# Shaping a nanobody against the protease Prp

The target is Prp, a bacterial cysteine protease involved in ribosomal protein processing, and the binder is a 112-residue nanobody. Every structure and binding outcome here is a prediction, with no experiment behind it.

Target sequence: MIKVHLIKKDDQYISLEVVGHANYAEHGQDLVCAAVSAIVIGGFNAFNDSDIKSIELKEGYAFVEVDLNKGQEVLKVLEIQLKTLEESYPKYIKIK

Starting nanobody: EVQLVESGGGLVQAGGSLRLSCVASGITMGSGFLAWYRQPPGNERDWVATIFKDKPNIADSVKGRFTVSRDNAKNTLYLQMNSLEPEDTATYYCWDARGYIWGQGTLVTVSS

A model of the two together, with the target as the first chain:
């Protein structure tokens, strides 16, 4: 199962953590993993360098933290895309 | 067809230095998350370093000794390893997050 942890404070996006999107062992899981990977890699590339406080990408792990008031539109799109996947594939992805 | 090819490994004495290279073909490094991993003999593959644009992340176990960089004009990722220790002995792998692509690895052996 892919786990997404999105932190907001006072209507501001703070950070996004995604874990478990590298498991291609099963059909269905591999499709959702590929979709999540595309969302995360594309989204992280959309940040301006000055927006990023901390960023980390490893196999099956992705994390970004933004400076205050920065990167908000990118994180908003990422949230919408990931929630859209969760609605269709609740067995494979969970957002907190 | 995308390929990552590591080179620069070898036998080195403790305290020595090596620079590893990873050359990409079939893909441009410029927009990628690029990483170095290592697999010590008989152990799991460990994360060493990641670079995204100009932002490196280095594993705590090698911080201050290793640096990661890239040259987009040469489509090459580098790992500069200084003050090598026997514990750094491993096969070192290049990784690109965009396609979950691994190189074949280059062996580094650090003798005491």
């Amino acid at each position: 199962m892919i786990k997404v942890h999105l932190i907001k404070k006072d209507d501001q996006y703070i950070s996004l953590e995604v874990v478990g999107h590298a498991n291609y062992a099963e059909h269905g899981q591999d499709l959702v993993c590929a979709a999540v990977s595309a969302i995360v890699i594309g989204g992280f590339n959309a940040f301006n360098d000055s927006d990023i406080k901390s960023i980390e990408l490893k196999e099956g792990y992705a994390f970004v933290e933004v400076d205050l008031n920065k990167g908000q539109e990118v994180l908003k799109v990422l949230e919408i895309q990931l929630k859209t996947l969760e609605e269709s594939y609740p067995k494979y992805i969970k957002i907190k | 067809e995308v390929q990552l090819v590591e080179s620069g490994g070898g036998l080195v004495q403790a305290g020595g230095s090596l620079r590893l290279s990873c050359v990409a073909s079939g893909i441009t490094m410029g927009s990628g998350f690029l990483a170095w991993y290592r697999q010590p003999p008989g152990n799991e593959r460990d994360w060493v370093a990641t670079i995204f644009k100009d932002k490196p992340n280095i594993a705590d176990s090698v911080k201050g000794r290793f640096t990661v960089s890239r040259d987009n004009a040469k489509n090459t990722l580098y790992l500069q390893m200084n003050s090598l220790e026997p514990e750094d002995t491993a096969t070192y792998y290049c990784w690109d997050a965009r396609g979950y692509i691994w190189g074949q690895g280059t062996l580094v052996t650090v003798s005491s």

Numbering runs sequentially along each chain, without an antibody scheme. Residues belong to the nanobody unless marked as the target's.

The starting design lies across a target helix and neighbouring strands. In CDR1, Phe33 rests on target Ile41, Phe44, Ile55 and Leu57, while the Ser31 backbone hydrogen-bonds to target Asn45. In CDR2, Phe52 shares that greasy patch, Thr50 bonds to the backbone of target Leu57, and Lys53 forms a salt bridge with target Asp49. Framework Tyr37 and Trp47, with CDR3 Trp95, hold the stretch at target Lys58 and Glu59. Further along CDR3, Tyr100 lies against target Ala22, Tyr24 and Glu59 and bonds to target Ser37.

Each mutant is built on the running best, initially this design.

## Mutant 1

Problem: How does S31N/T50L/D54Y/Y100F stack up against the running best?

Solution: Far behind in predicted binding, with no reliable placement on the target. Leu50 and Phe100 lack hydroxyls where their predecessors made hydrogen bonds, but any of the four mutations could be responsible.

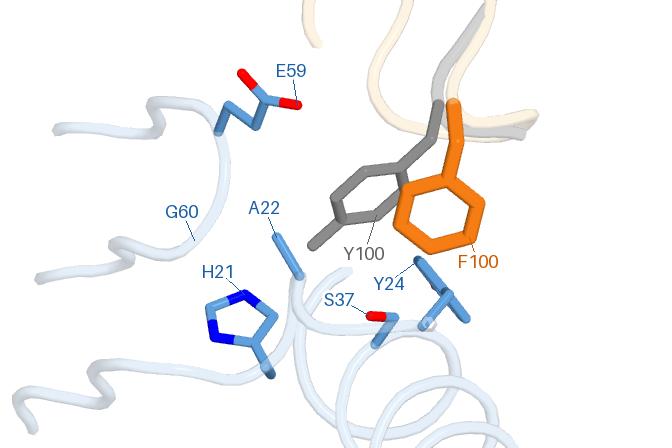
Y100F, overlaid on the earlier pose near target Tyr24 and Ser37, with the old side chain gray, the new one orange and target residues blue. Dashes in these pictures mark polar contacts in a single prediction; the text counts only contacts that most of the models share.

## Mutant 2

Problem: After S31Y/F33Y/N57R/Y100E, does the nanobody bind more or less avidly?

Solution: Less avidly, the prediction suggests. Tyr31 and Tyr33 preserve the old contacts, and Arg57 bonds to the backbone of target Ile55. Glu100 trades the tyrosine's contacts for bonds to target His21 and Gly60, and Thr50 loses its bond. Placing an acid near target Glu59 may be costly.

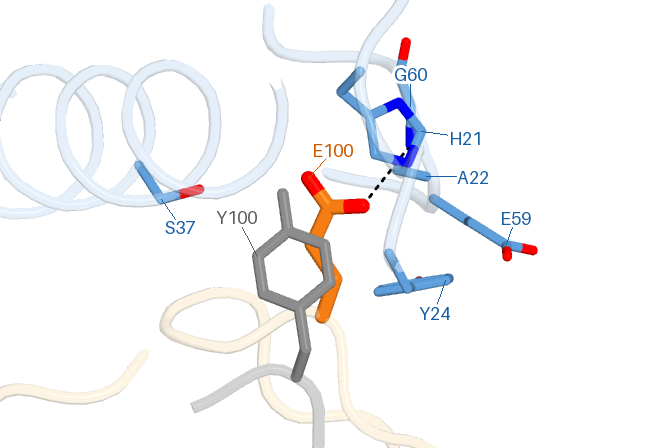
Y100E with target His21, Tyr24, Glu59 and Gly60.

## Mutant 3

Problem: What is the expected effect of Y100R on binding?

Solution: Essentially none is expected. Arg100 keeps contact with target Tyr24 but gives up the rest, including the bond to target Ser37. The tyrosine appears replaceable. The starting design remains the running best.

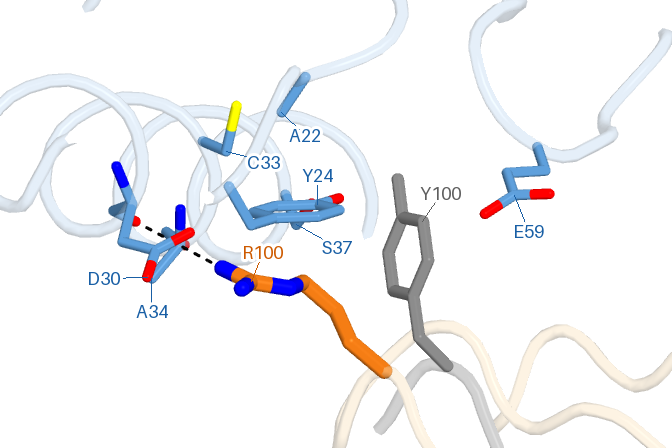
Y100R with target Tyr24, Ser37 and Glu59.

## Mutant 4

Problem: Is K53W/K55R/R98Y/Y100N tighter, looser or the same?

Solution: Predicted tighter, and all four mutations carry forward. Trp53 surrenders the lysine's salt bridge but spreads over target Asn45, Phe47, Asn48, Asp49 and Ile52, hydrogen-bonding to the first. Arg55 takes over the bridge and bonds to the backbone of target Asp49 and Ile52, a job suited to its branched, donor-rich tip.

Tyr98 covers target Ala38 and Ile41 where arginine made only a glancing contact, while Asn100 contributes little contact. Asp54 also no longer crowds the like charge of target Asp49. The gain belongs to the set.

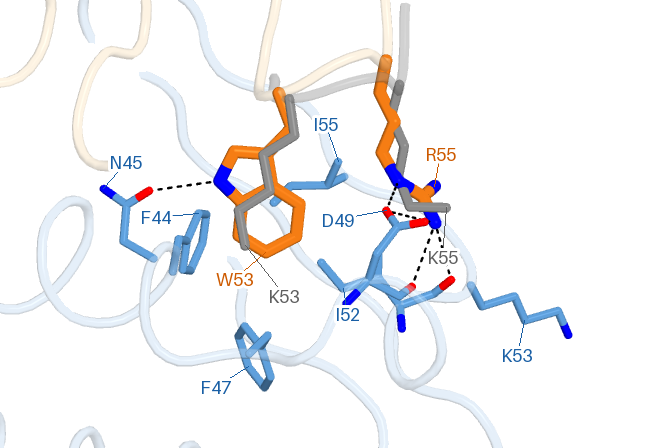
K53W/K55R with target Asn45, Phe47, Asp49 and Ile52.

## Mutant 5

Problem: Where does S31E/F52E/R55K stand against the running best?

Solution: Far behind, by prediction, and its position is uncertain. Glu52 would bring a charge to hydrophobic target Phe44 and Ile55, a plausible penalty. Lys55 stays positive but has less reach for multiple hydrogen bonds than arginine.

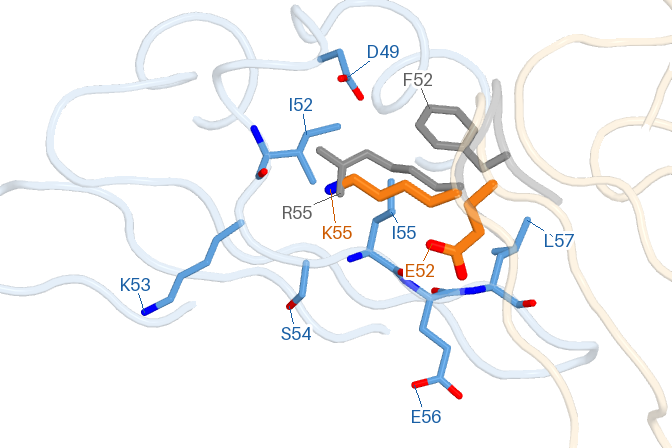
F52E/R55K, overlaid on the earlier pose near target Asp49, Ile52 and Ile55.

## Mutant 6

Problem: Does S31G/F33I/F52A/W53K bind more or less avidly?

Solution: Much less avidly, according to the model, which finds no convincing arrangement. Three aromatic side chains disappear together, probably leaving too little to cover the surface around target Phe44.

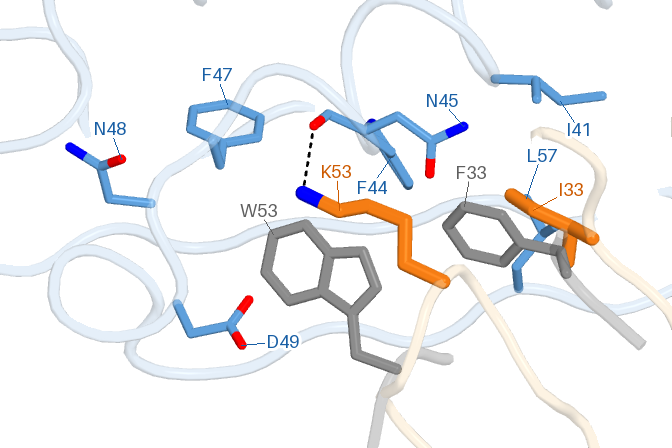
W53K/F33I with target Ile41, Phe44, Asp49 and Leu57.

## Mutant 7

Problem: What should N57H/Y98R/N100Y do to binding?

Solution: It is expected to diminish binding sharply, and no dependable pose emerges. Arg98 removes the ring from target Ala38 and Ile41, and His57 replaces an asparagine bonded to the backbone of target Ile55. Arg98 and Tyr100 both featured in the starting design, so either His57 or the changed surroundings may matter.

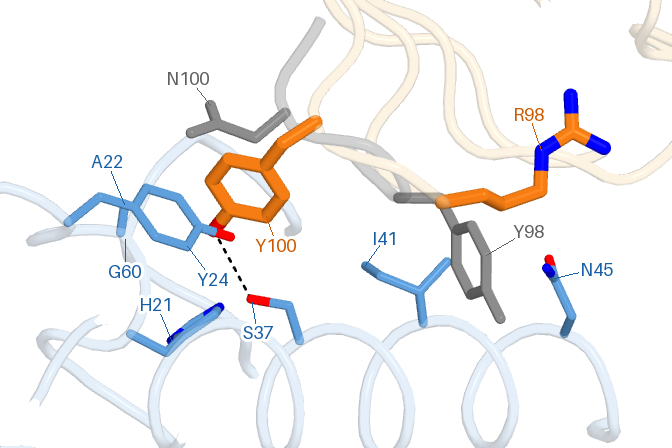
N100Y/Y98R with target Tyr24, Ser37 and Ile41.

## Mutant 8

Problem: What is the verdict on S31Y/F33W/R55E/A97L?

Solution: Predicted much looser, with no settled binding mode. Glu55 would turn the salt bridge with target Asp49 into repulsion. Trp33 and Leu97 also both add bulk beside target Leu57, which may crowd it.

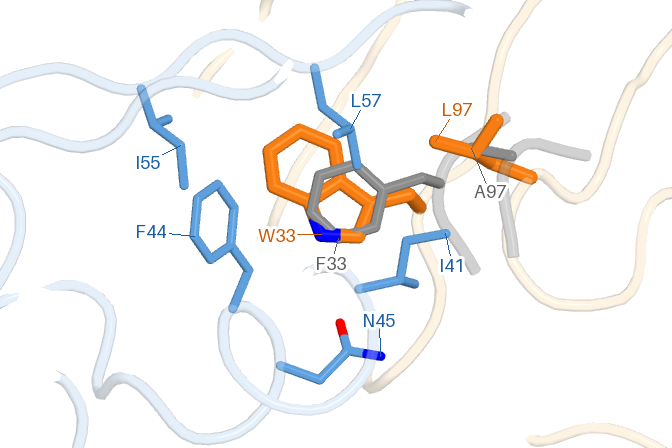
F33W/A97L with target Ile41, Phe44 and Leu57.

## Mutant 9

Problem: How does G30R/T50S/F52Y/R55Q compare with the running best?

Solution: It falls far behind in predicted binding and cannot be placed with confidence. Gln55 lacks the charge to pair with target Asp49, and Tyr52 adds a hydroxyl at a largely greasy spot. The effects of Ser50 and of replacing flexible Gly30 cannot be separated from these.

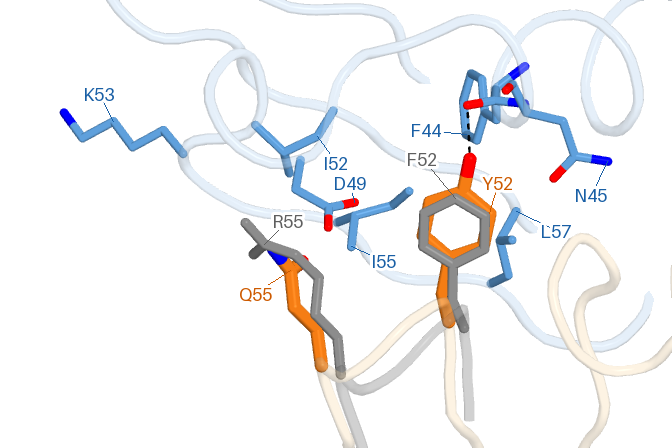
F52Y/R55Q with target Phe44, Asp49 and Ile55.

## Mutant 10

Problem: Is binding more or less avid after S31T/F52D/W53I?

Solution: Far less avid in the prediction, and the docking is unresolved. Asp52 again offers an acid to the hydrophobic patch. Ile53 has neither tryptophan's broad face nor its donor for target Asn45.

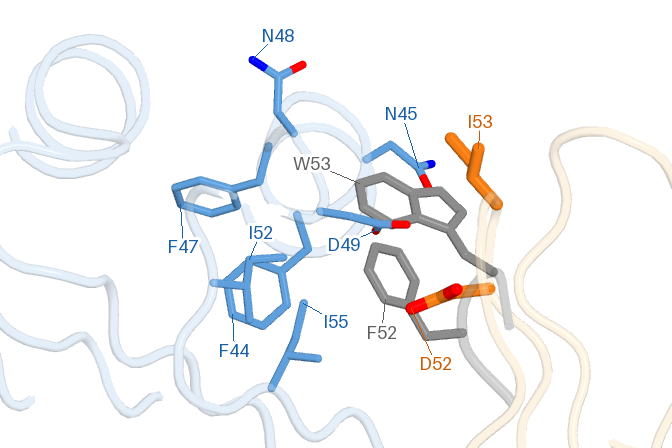
W53I/F52D with target Phe44, Asn45 and Ile55.

## Mutant 11

Problem: What effect is expected from S31H/R55N/A97S?

Solution: Binding is expected to weaken. Short, neutral Asn55 only grazes target Asp49, losing the salt bridge and backbone bonds, and Asp54 again sits near that acid. Ser97 and the Phe33 backbone gain bonds to target Asn45, but His31 and Trp53 lose theirs. The new bonds apparently do not compensate.

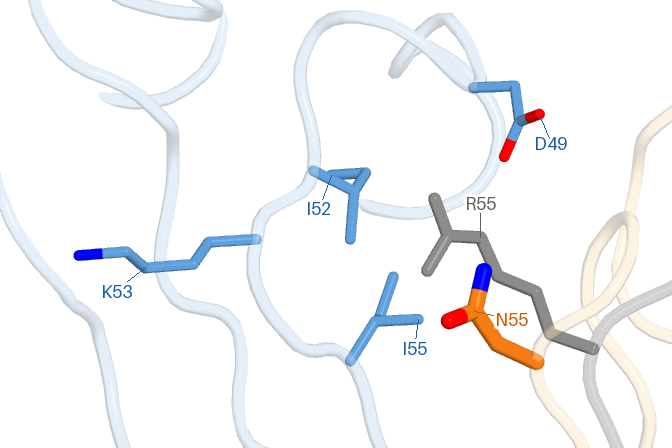
R55N with target Asp49, Ile52 and Ile55.

## Mutant 12

Problem: Tighter, looser or the same for S31G/F52A/N57S?

Solution: Much looser, as modelled, without a trustworthy pose. Ala52 removes a ring from target Phe44, Ser57 may be too short to reach the backbone of target Ile55, and Gly31 could loosen CDR1. None is tested alone here.

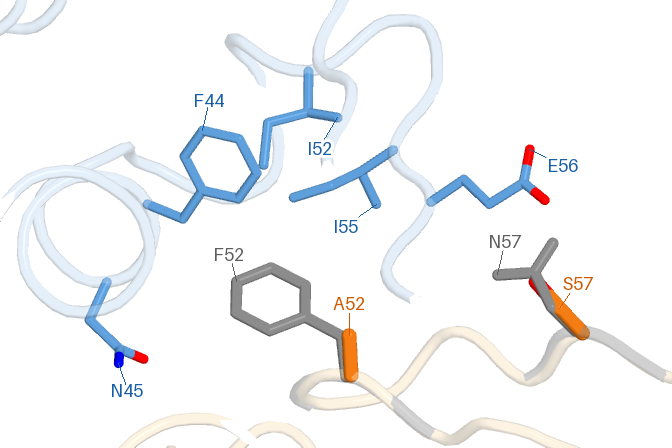
F52A/N57S, overlaid on the earlier pose near target Phe44, Ile55 and Glu56.

## Mutant 13

Problem: How does F52A/D54S/G99L stack up against the running best?

Solution: Ahead in predicted binding, so it becomes the running best. Ala52 retains contact with target Ile55, while Trp53 shifts from target Phe47 and Asp49 onto target Phe44 and Ile55, seemingly filling the vacated space.

Neither Ser54 nor Leu99 makes steady contact, though removing an acid near target Asp49 may help. Evidently F52A can be tolerated, which casts suspicion on its partners in mutants 6 and 12, both of which carry S31G.

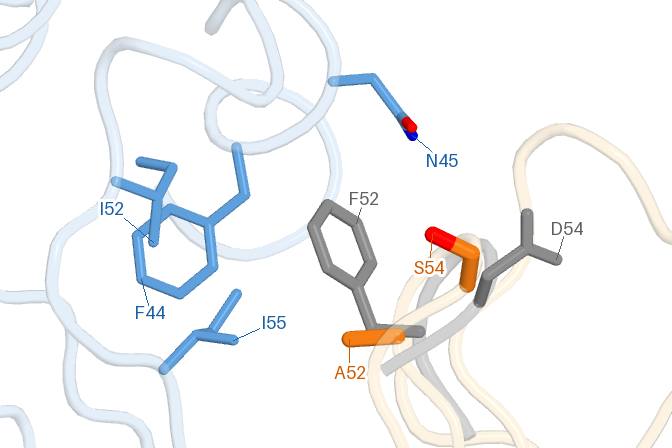
F52A/D54S with target Phe44, Asn45, Ile52 and Ile55.

## Mutant 14

Problem: Does S31V/F33W/A52V/Y98F make binding more or less avid?

Solution: Less avid, the model suggests. Trp33 and Val52 both extend their contacts, with Trp33 bonding to target Asn45. However, Val31 loses its backbone bond to that residue. Phe98 keeps the backbone bond that Tyr98 now makes to target Ser37, but covers less of the helix, leaving target Ala38. Those losses may outweigh the gains.

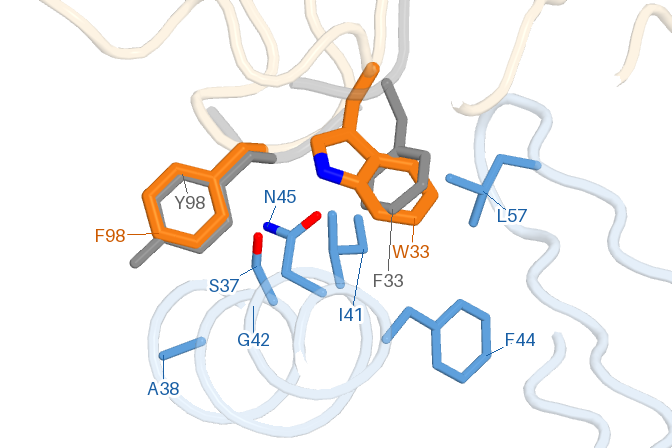
F33W/Y98F with target Ser37, Ala38, Ile41 and Asn45.

## Mutant 15

Problem: What is S31K/F33Y/N57S/A97V expected to do?

Solution: It is expected to weaken binding greatly. Tyr33 bonds to the target helix backbone and Val97 meets target Ile41. Yet Lys31 and Trp53 lose their bonds to target Asn45, and Ser57 loses the bond to target Ile55. These anchors seem more valuable than their replacements.

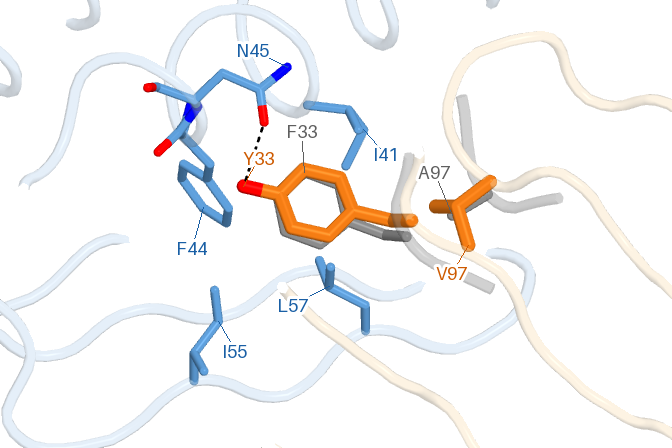
F33Y/A97V with target Ile41, Phe44 and Asn45.

## Mutant 16

Problem: What is the verdict on T50Y?

Solution: Predicted much looser. Threonine touches target Leu57 and bonds to its backbone, whereas tyrosine reaches to target Ile55 and Glu56. Elsewhere, Trp53 loses its bond to target Asn45 and Tyr98 its bond to target Ser37. The large ring probably nudges the whole interface out of position.

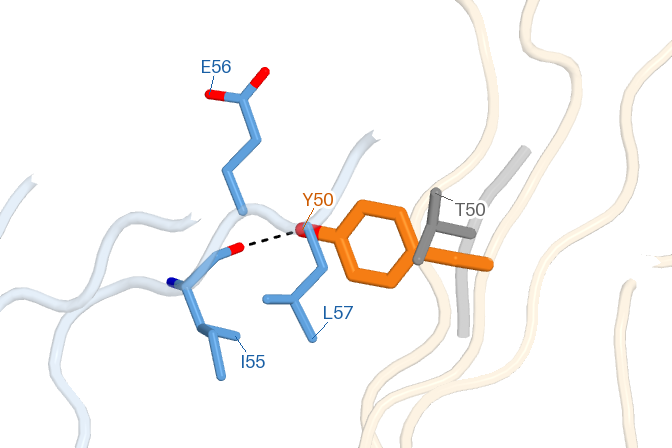
T50Y with target Ile55, Glu56 and Leu57.

## Mutant 17

Problem: Where does T50G stand against the running best?

Solution: Ahead in predicted binding, and it carries forward. Gly50 gives up threonine's contacts and makes no steady ones, so contacts do not explain the gain. Read alongside T50Y, it suggests that room beside the target strand is worth more than this hydrogen bond.

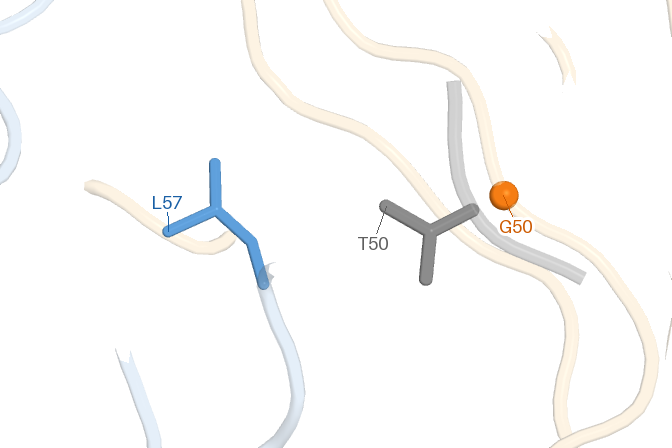
T50G with target Leu57.

## Mutant 18

Problem: After T28N/G32R/P56I, does the nanobody bind more or less avidly?

Solution: More avidly, by prediction, and all three are kept. None of these positions steadily touches the target, before or after. However, Ser54 gains a hydrogen bond to target Asp49, and Trp53 moves off target Phe44 back to target Phe47 and Asp49. The effect is probably indirect, perhaps through reshaped loops.

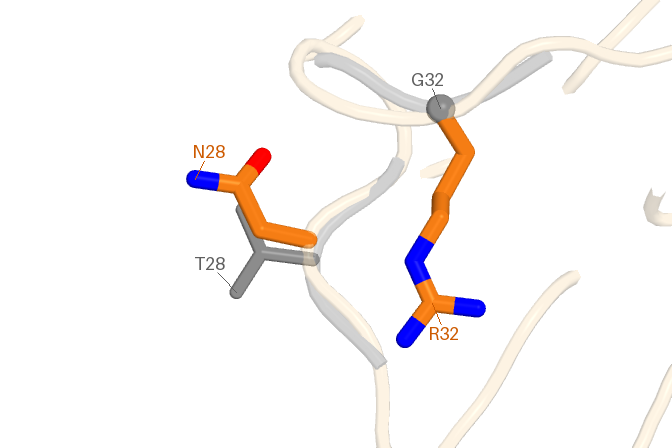
T28N/G32R, with no target residue close enough to be drawn.

## What the predictions favor

Mutant 18 is the overall best. It has a confidently modelled interface and is predicted to bind far better than the starting design.

Final nanobody: EVQLVESGGGLVQAGGSLRLSCVASGINMGSRFLAWYRQPPGNERDWVAGIAWSRINIADSVKGRFTVSRDNAKNTLYLQMNSLEPEDTATYYCWDAYLNIWGQGTLVTVSS

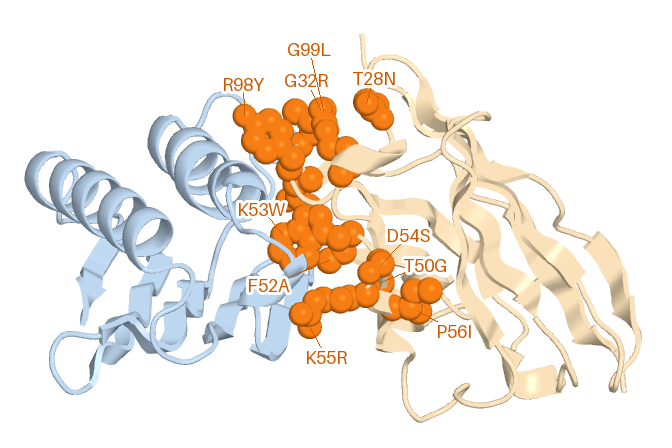
The final complex, with the target pale blue, the nanobody pale orange and side chains that differ from the start as orange spheres.

The predictions favor aromatic cover for the target's hydrophobic face: Phe33 over target Ile41, Phe44, Ile55 and Leu57, Tyr98 along the helix at target Ala38, and Trp53 by target Phe47 and Ile52. Around target Asp49, they favor a positive charge and hydrogen-bond donors, supplied by Arg55 and Ser54. Tyr37, Trp47 and Trp95 hold the target strand throughout, though their replacement is untested.

Small side chains suit position 50 and, beside Trp53, position 52. Position 100 appears more forgiving, with asparagine ending up bonded to target Asn23. Ser31 and Trp53 supply hydrogen bonds to target Asn45 that look worth preserving.

The predictions disfavor bulk at 50, acids at 52, and replacing Ser31, Phe33 or Arg55. Only the first rests on a single mutation; the others come from combined changes and deserve more caution.